Client: My target is 5-carboxymethyl-2-hydroxymuconate isomerase, and the site is a patch formed by two helices and their neighbouring loops.

The target sequence: MPNLTIFIQAEKMPPEANLAELTERCTRLCTDVLQAALDNVHVIYVAARQGRGHPAYAEIKFRLEPLRTPSVMDAFMARLDEAIKRHTGLTARIRCFGYPAPAIYARN

My starting minibinder, 71 residues long: MSKKAIEEILERFIKEMGFIINDFIKYLYKKLEEAVKNGDEFTFIKEVSSGTETVFKQLRALYKAFLEELD

Structure prediction before any mutation:
């Protein structure tokens, strides 16, 4: 963690160059705003069949840390929204889910 | 870029910094309360130092984003 999954309506999937730029920006947001270690940052894009709502859905799962405060997360979401719009042209539903460290069971 | 657009970018940035600093102050008071209860001033000093470094890096990241919006 942080693990960022961006579901994008398949017909609106941007070119690979745009996704590469979005990945770079998302990685910097995770390392710089969340202060995550680079090796823990994962970004995955999923082509999806949209049933209802925004054409993209961004979900981040992250470890709760004392200094990942509500205000820091709000700023993070604002910059993530800007990055997604800039590199895909889409507005995404954005949801952040924080977990306390004891609630995270991990391998690799 | 219009004066109004610049003012909106500046106001958002100032509000973001203010909210982050306010949350950090709440964090520091919580850590002080814990240190008093546990009699552990060494842990408090270390947490203040590392927490300050973290918050400065977070604010620096948002300052860079603010500069990019003005560009």

Consultant: The binder sets two helices of its own against that patch. Every structure and outcome here is a prediction, with no measurement behind it. Each step is compared with the incumbent, meaning the best design so far.

Client: On binder helix 1, Phe19 makes a backbone hydrogen bond to target Ser71, and Ile20 rests against target Ser71 and Val72. Is Phe19Met/Ile20Leu worth making?

Consultant: Probably not; binding is predicted to fall. Met19 keeps the backbone bond and also leans on Ser71, while Leu20 reaches only Val72. Binder Gln58 trades target Val72 for Gln35, and binder Phe24 and Leu62 lose their packing against target Leu67 and Arg79, respectively. The fit seems disturbed, though this step cannot separate the two mutations.

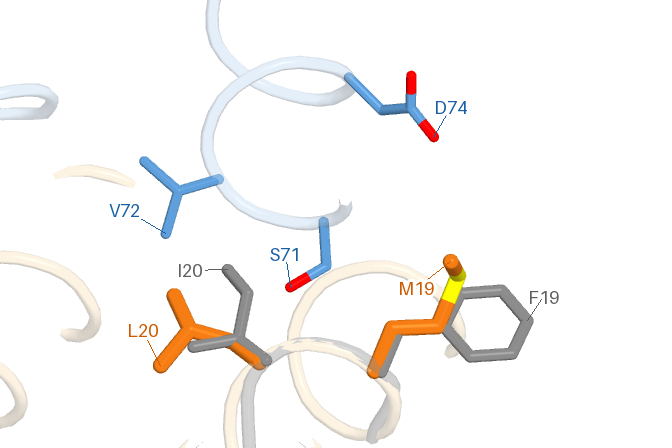
Phe19Met/Ile20Leu near target Ser71, Val72 and Asp74, with old side chains gray, new ones orange and target residues blue. Throughout, dashed lines are the polar contacts of just the one model drawn; only those that persist from model to model count as bonds in the text.

Client: Gly51, on binder helix 2, just grazes target Leu67. Does the Gly51Tyr variant retain less affinity than the incumbent?

Consultant: Yes, it is predicted to retain far less. No reliable bound arrangement emerges. A plausible reason is that a large aromatic ring has no room so near the target's loop.

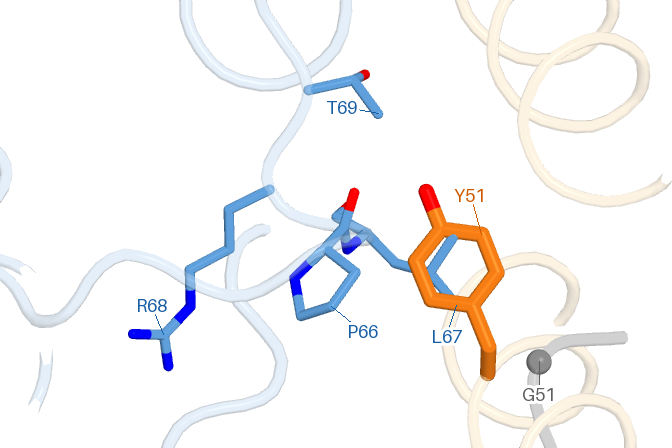
Gly51Tyr overlaid on the earlier pose, with target Pro66, Leu67, Arg68 and Thr69.

Client: Binder Asp23, on helix 1, hydrogen-bonds to target Thr69 and Ser71. Binder Leu62, on helix 2, lies against target Ala75 and Arg79. Should I worry about Asp23Ile/Leu62Trp?

Consultant: Yes, binding is predicted to worsen sharply, and the binder can no longer be placed with confidence. Isoleucine's side chain cannot form hydrogen bonds, and tryptophan may crowd the target helix. Either mutation, or both, could be responsible.

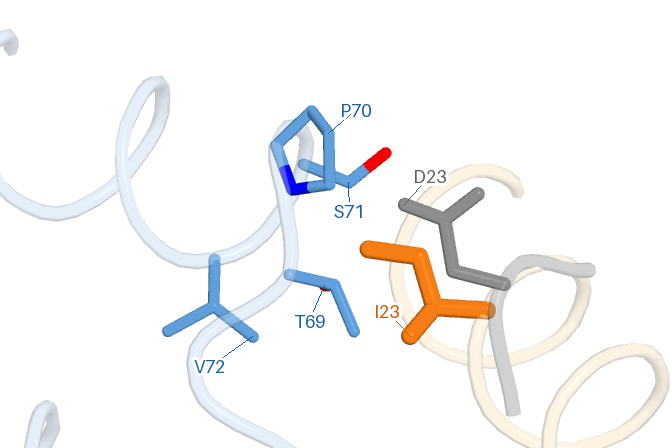
Asp23Ile overlaid on the earlier pose, with target Thr69, Pro70, Ser71 and Val72.

Client: Return to binder Ile20, against target Ser71 and Val72. Is Ile20Leu alone enhancing, neutral or detrimental?

Consultant: Detrimental, by prediction. Leu20 keeps Val72 but loses Ser71, while binder Gln58 loses target Val72 and binder Leu62 loses target Arg79. Leucine and isoleucine are the same size, so the position of the branch probably matters. This mutation could account for the earlier loss without any help from Phe19Met.

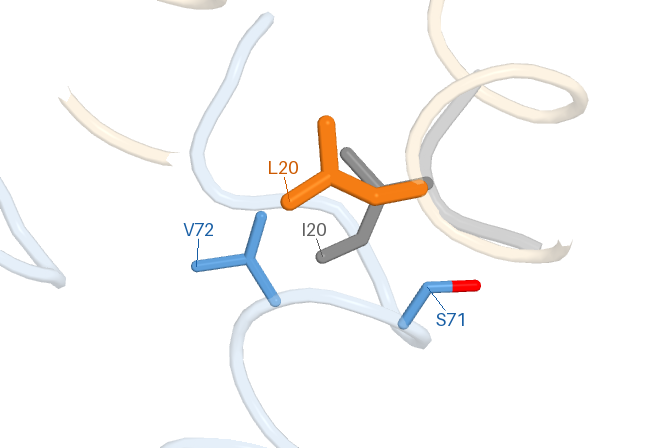
Ile20Leu beside target Ser71 and Val72.

Client: Binder Arg12, on helix 1, sits near target Arg79, and binder Glu69, on helix 2, near target Glu82. Both are pairs of like charges. Is Arg12Lys/Glu69Gln tighter or looser than the incumbent?

Consultant: Much looser in the prediction, with no dependable placement on the target. Lysine keeps the positive charge and glutamine removes an apparent repulsion, so the contacts do not explain this, and neither mutation can be singled out.

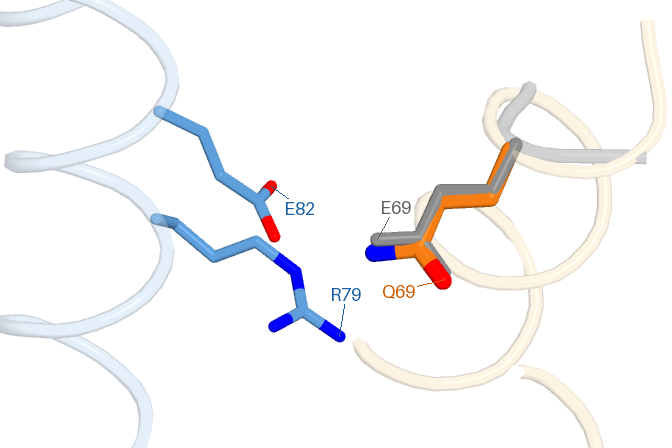
Glu69Gln overlaid on the earlier pose, with target Arg79 and Glu82.

Client: Binder Asp23 bonds to target Thr69 and Ser71, including the Ser71 backbone. What happens to binding with Asp23Thr?

Consultant: It is expected to deteriorate greatly, and the complex becomes too uncertain to read. Aspartate's carboxylate is well suited to accepting hydrogen bonds at the start of a helix, where Ser71 sits. Shorter, uncharged threonine probably cannot reproduce that network.

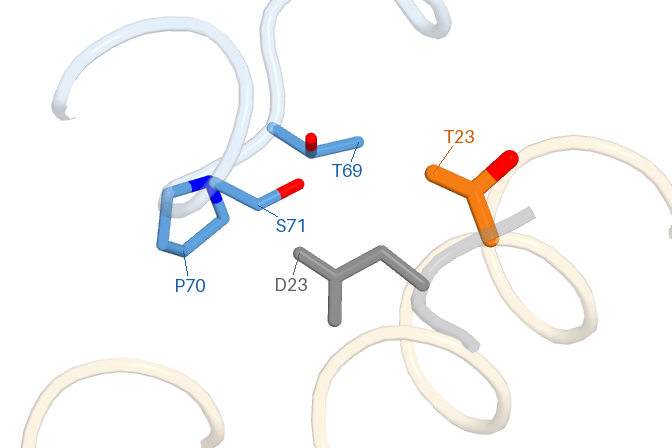
Asp23Thr beside target Thr69, Pro70 and Ser71.

Client: Thr54, on binder helix 2, touches target Gln35 and Leu67. I'm thinking about Thr54Ser. Worth it?

Consultant: Probably not; a large fall in binding is predicted, with no trustworthy pose. Serine keeps the hydroxyl but lacks the methyl group, which suggests that this small nonpolar surface matters beside Leu67.

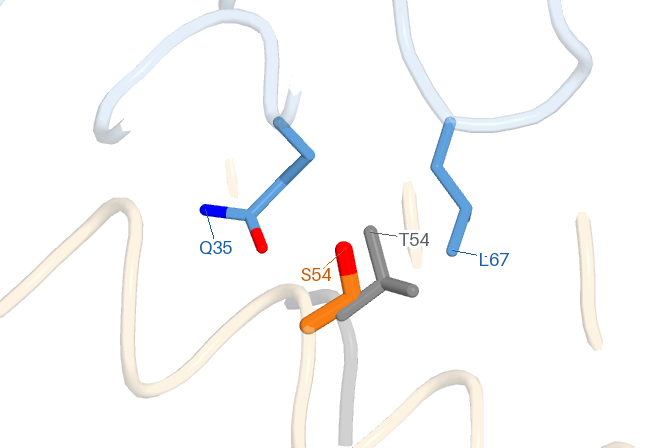
Thr54Ser beside target Gln35 and Leu67.

Client: Binder Arg12 still faces the like charge of target Arg79. Does Arg12Tyr retain less affinity than the incumbent?

Consultant: Yes, its predicted affinity is far lower, and its position on the target is unresolved. Removing the positive charge is apparently not enough to help, though the contacts do not say why tyrosine costs so much. The starting design remains the incumbent.

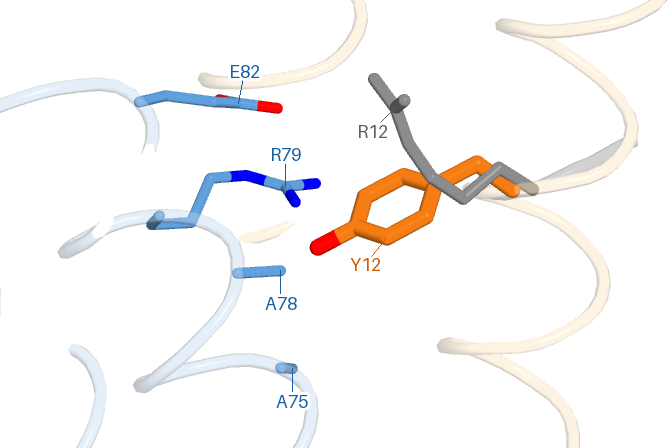
Arg12Tyr overlaid on the earlier pose, with target Ala75, Ala78, Arg79 and Glu82.

Client: Ala61, on binder helix 2, presses against target Asp32. Should I worry about Ala61Gly?

Consultant: No, it is predicted to enhance binding, and it joins the incumbent. Gly61 only brushes target Asp32 and Val33. Binder Glu68 gains a salt bridge to target Arg28, and binder Asp23 and Glu69 gain packing against target Ser71 and Arg79, respectively, although binder Gln58 loses its bond to the Val33 backbone. Glycine usually costs helix stability, but here losing the methyl may let the helix settle closer.

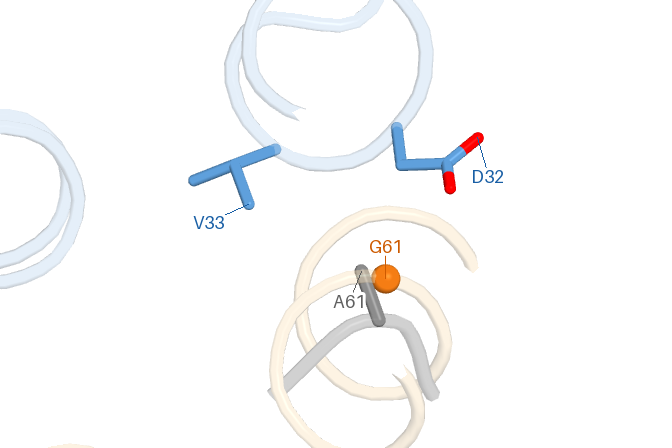
Ala61Gly beside target Asp32 and Val33.

Client: Ile9, on binder helix 1, has no consistent contact with the target. How would you classify Ile9Lys: enhancing, neutral or detrimental?

Consultant: Enhancing, according to the prediction, so it is carried forward too. Lys9 forms a salt bridge with target Glu82, and binder Arg12 now pairs with that glutamate as well. The long, positive side chain seems to extend the interface to an acid that isoleucine cannot use.

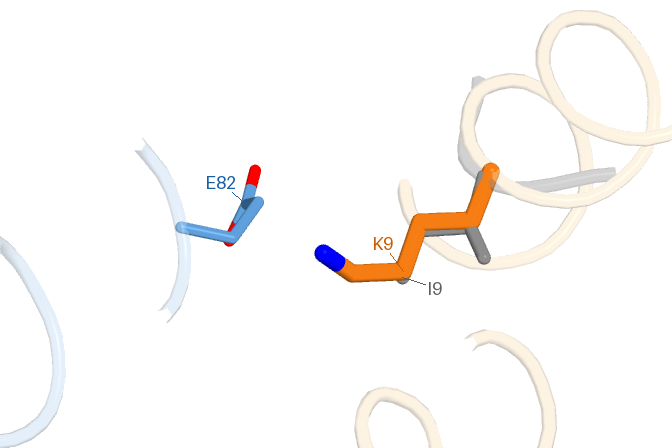
Ile9Lys beside target Glu82.

Client: Binder Gly61 lightly touches target Asp32 and Val33. Is Gly61Ser a tighter or a looser binder than the incumbent?

Consultant: Far looser, as computed. Ser61 meets Asp32 and hydrogen-bonds to its backbone, but binder Lys64 loses its salt bridge to that residue. Binder Glu68 and Glu69 also lose packing against target Arg25 and Arg79, respectively. With glycine ahead of both alanine and serine, even a small side chain here probably props the helix away.

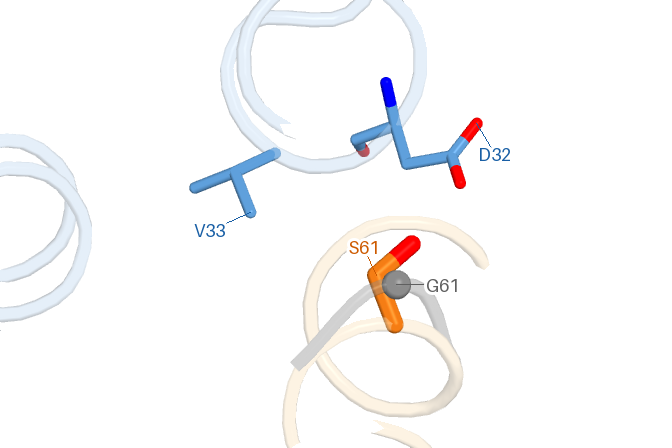
Gly61Ser beside target Asp32 and Val33.

Client: Phe42, on binder helix 2, makes no lasting target contact. What happens when the binder carries Phe42Glu?

Consultant: Predicted binding stays about level. Glu42 does not engage the target either, which probably explains why such a large chemical change matters so little. The incumbent keeps Phe42.

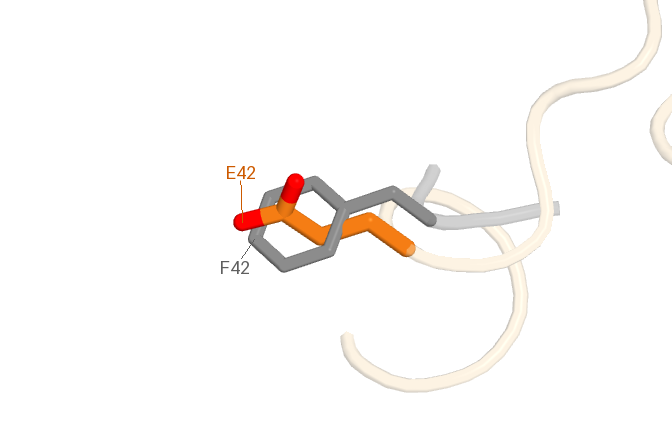
Phe42Glu, with no target residue close enough to draw.

Client: Tyr27, on binder helix 1, lies against target Pro66 and Leu67, and the binder's terminal Asp71 skims target Arg86. Is Tyr27Glu/Asp71Leu worth making?

Consultant: Probably not; binding is predicted to fall steeply. Neither new residue holds a target contact. A few contacts appear elsewhere, but binder Phe19 and Ile20 let go of target Ser71, and binder Asp23 loses its bond to target Thr69. Taking the aromatic ring off a nonpolar patch is a plausible cause, but Asp71Leu may contribute.

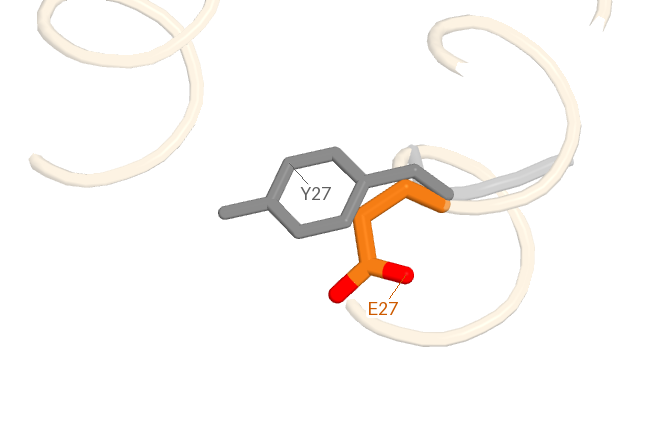
Tyr27Glu with the old binder overlaid on the new pose, and no target residue close enough to draw.

Client: Binder Leu62 nestles against target Ala75 and Arg79. Does Leu62Met retain less affinity than the incumbent?

Consultant: Yes, much less is predicted. Met62 keeps both partners and adds target Val33, and binder Lys57 gains a backbone bond to target Gln35. However, binder Gln58 and Glu69 lose packing against target Val72 and Glu82, respectively. Leucine's compact shape may fit better, but the contacts do not account for so large a drop.

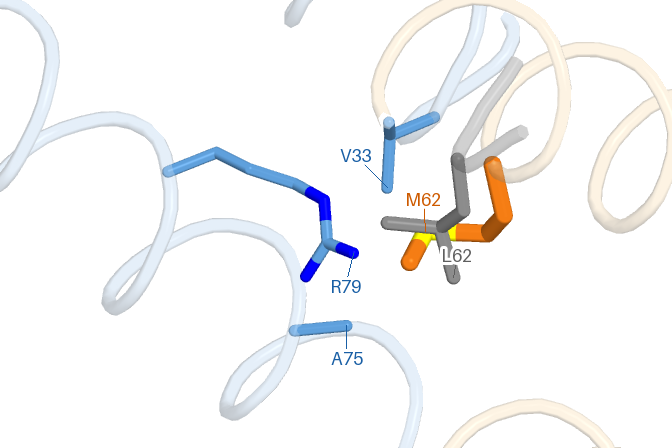
Leu62Met among target Val33, Ala75 and Arg79.

Client: Phe24, on binder helix 1, rests on target Leu67. Should I worry about Phe24Trp?

Consultant: Yes, binding is predicted to worsen. Trp24 still rests on Leu67, so the contacts offer no explanation. The larger ring may simply be harder to accommodate.

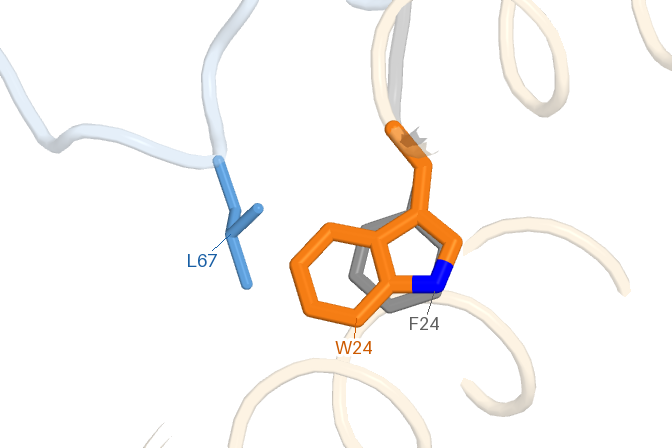
Phe24Trp beside target Leu67.

Client: Binder Arg12 pairs with target Glu82 while lying near target Arg79, and binder Phe19 has its backbone bond to target Ser71. Is Arg12Glu/Phe19Gly enhancing, neutral or detrimental?

Consultant: Enhancing, in the prediction, and both mutations enter the incumbent. Glu12 gives up Glu82 and forms a salt bridge with Arg79, while binder Lys9 still serves Glu82. Gly19 keeps the Ser71 bond, which needs no side chain. Turning repulsion into attraction is a reasonable explanation, but neither mutation appears alone, so the gain belongs to the pair.

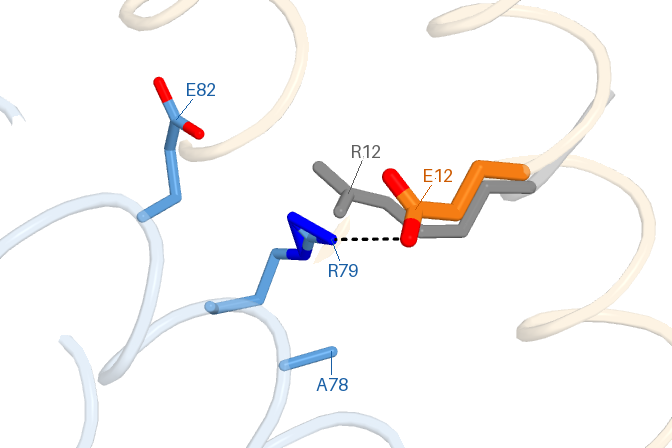
Arg12Glu beside target Ala78, Arg79 and Glu82.

Client: Glu16, on binder helix 1, touches target Ala75 and forms a salt bridge with target Arg79. Is Glu16Asp tighter or looser?

Consultant: Neither; predicted affinity roughly matches the incumbent's. Asp16 keeps both interactions, suggesting that either length of acid can reach the flexible arginine. Glu16 stays.

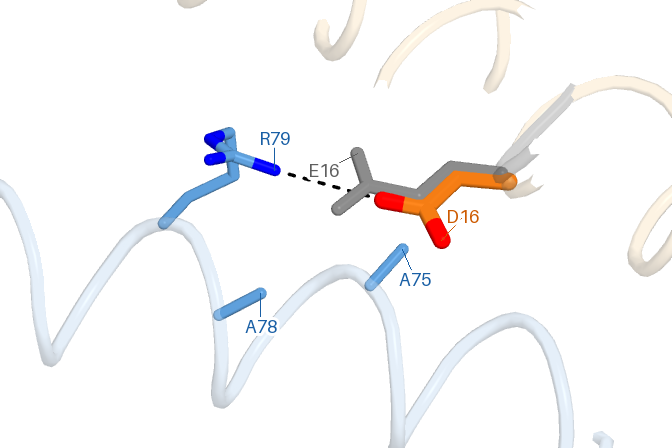
Glu16Asp beside target Ala75, Ala78 and Arg79.

Client: Binder Ile20 still sits against target Ser71 and Val72. What happens with Ile20His?

Consultant: Binding is expected to deteriorate. His20 keeps Val72 and hydrogen-bonds to target Thr69, but leaves Ser71. Binder Gln58 shifts from target Val72 to Gln35, and binder Leu62 from target Arg79 to Val33. These losses echo those with leucine, so isoleucine's shape probably helps seat its neighbours.

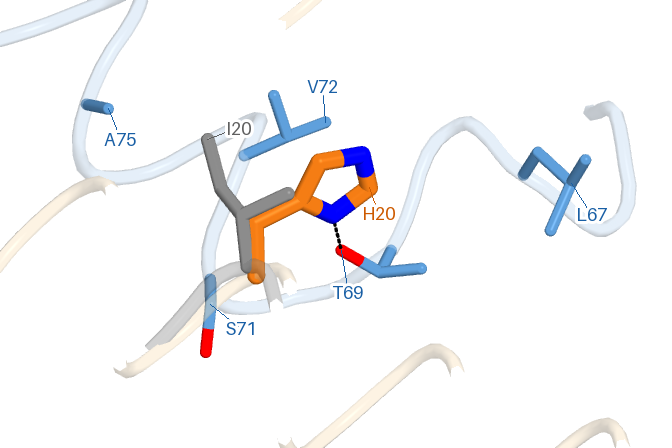
Ile20His among target Leu67, Thr69, Ser71, Val72 and Ala75.

Client: Which design ranks highest overall?

Consultant: The one carrying Ile9Lys/Arg12Glu/Phe19Gly/Ala61Gly. It is predicted to bind far better than the start, and its modelled interface is confident.

Its sequence: MSKKAIEEKLEEFIKEMGGIINDFIKYLYKKLEEAVKNGDEFTFIKEVSSGTETVFKQLRGLYKAFLEELD

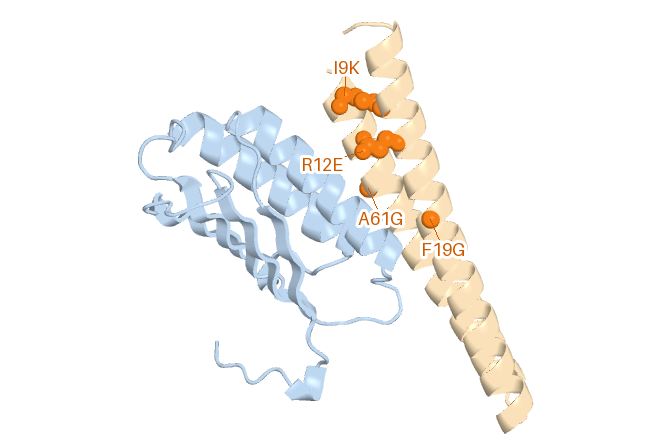
The whole final complex, with the target pale blue, the binder pale orange and the side chains that differ from the start as orange spheres.

Client: So what does this target want from a binder?

Consultant: The predictions favor a closely fitted centre with complementary charges around it. Binder Phe24, Tyr27, Thr54 and Val55 supply nonpolar surface around target Leu67. Binder Asp23 offers a carboxylate to target Thr69 and Ser71, and binder Gln58 bonds to the target backbone. Along the target helix bearing Val72 and Ala75, the preferred binder shapes are isoleucine at 20 and leucine at 62. Glycine is favored at binder position 61, and suffices at 19 alongside Glu12.

Around the edge, the favored design sets Lys9 against target Glu82, acids at 12 and 16 against target Arg79, Lys64 against target Asp32, and Glu68 against target Arg25 and Arg28.

On the binder, the predictions argue against bulk at 51 or 61, a larger ring at 24, tyrosine at 12, and replacing Asp23. They also call for caution with conservative swaps at 20, 54 and 62, and with any new hydrogen bond that comes at the cost of the surrounding fit.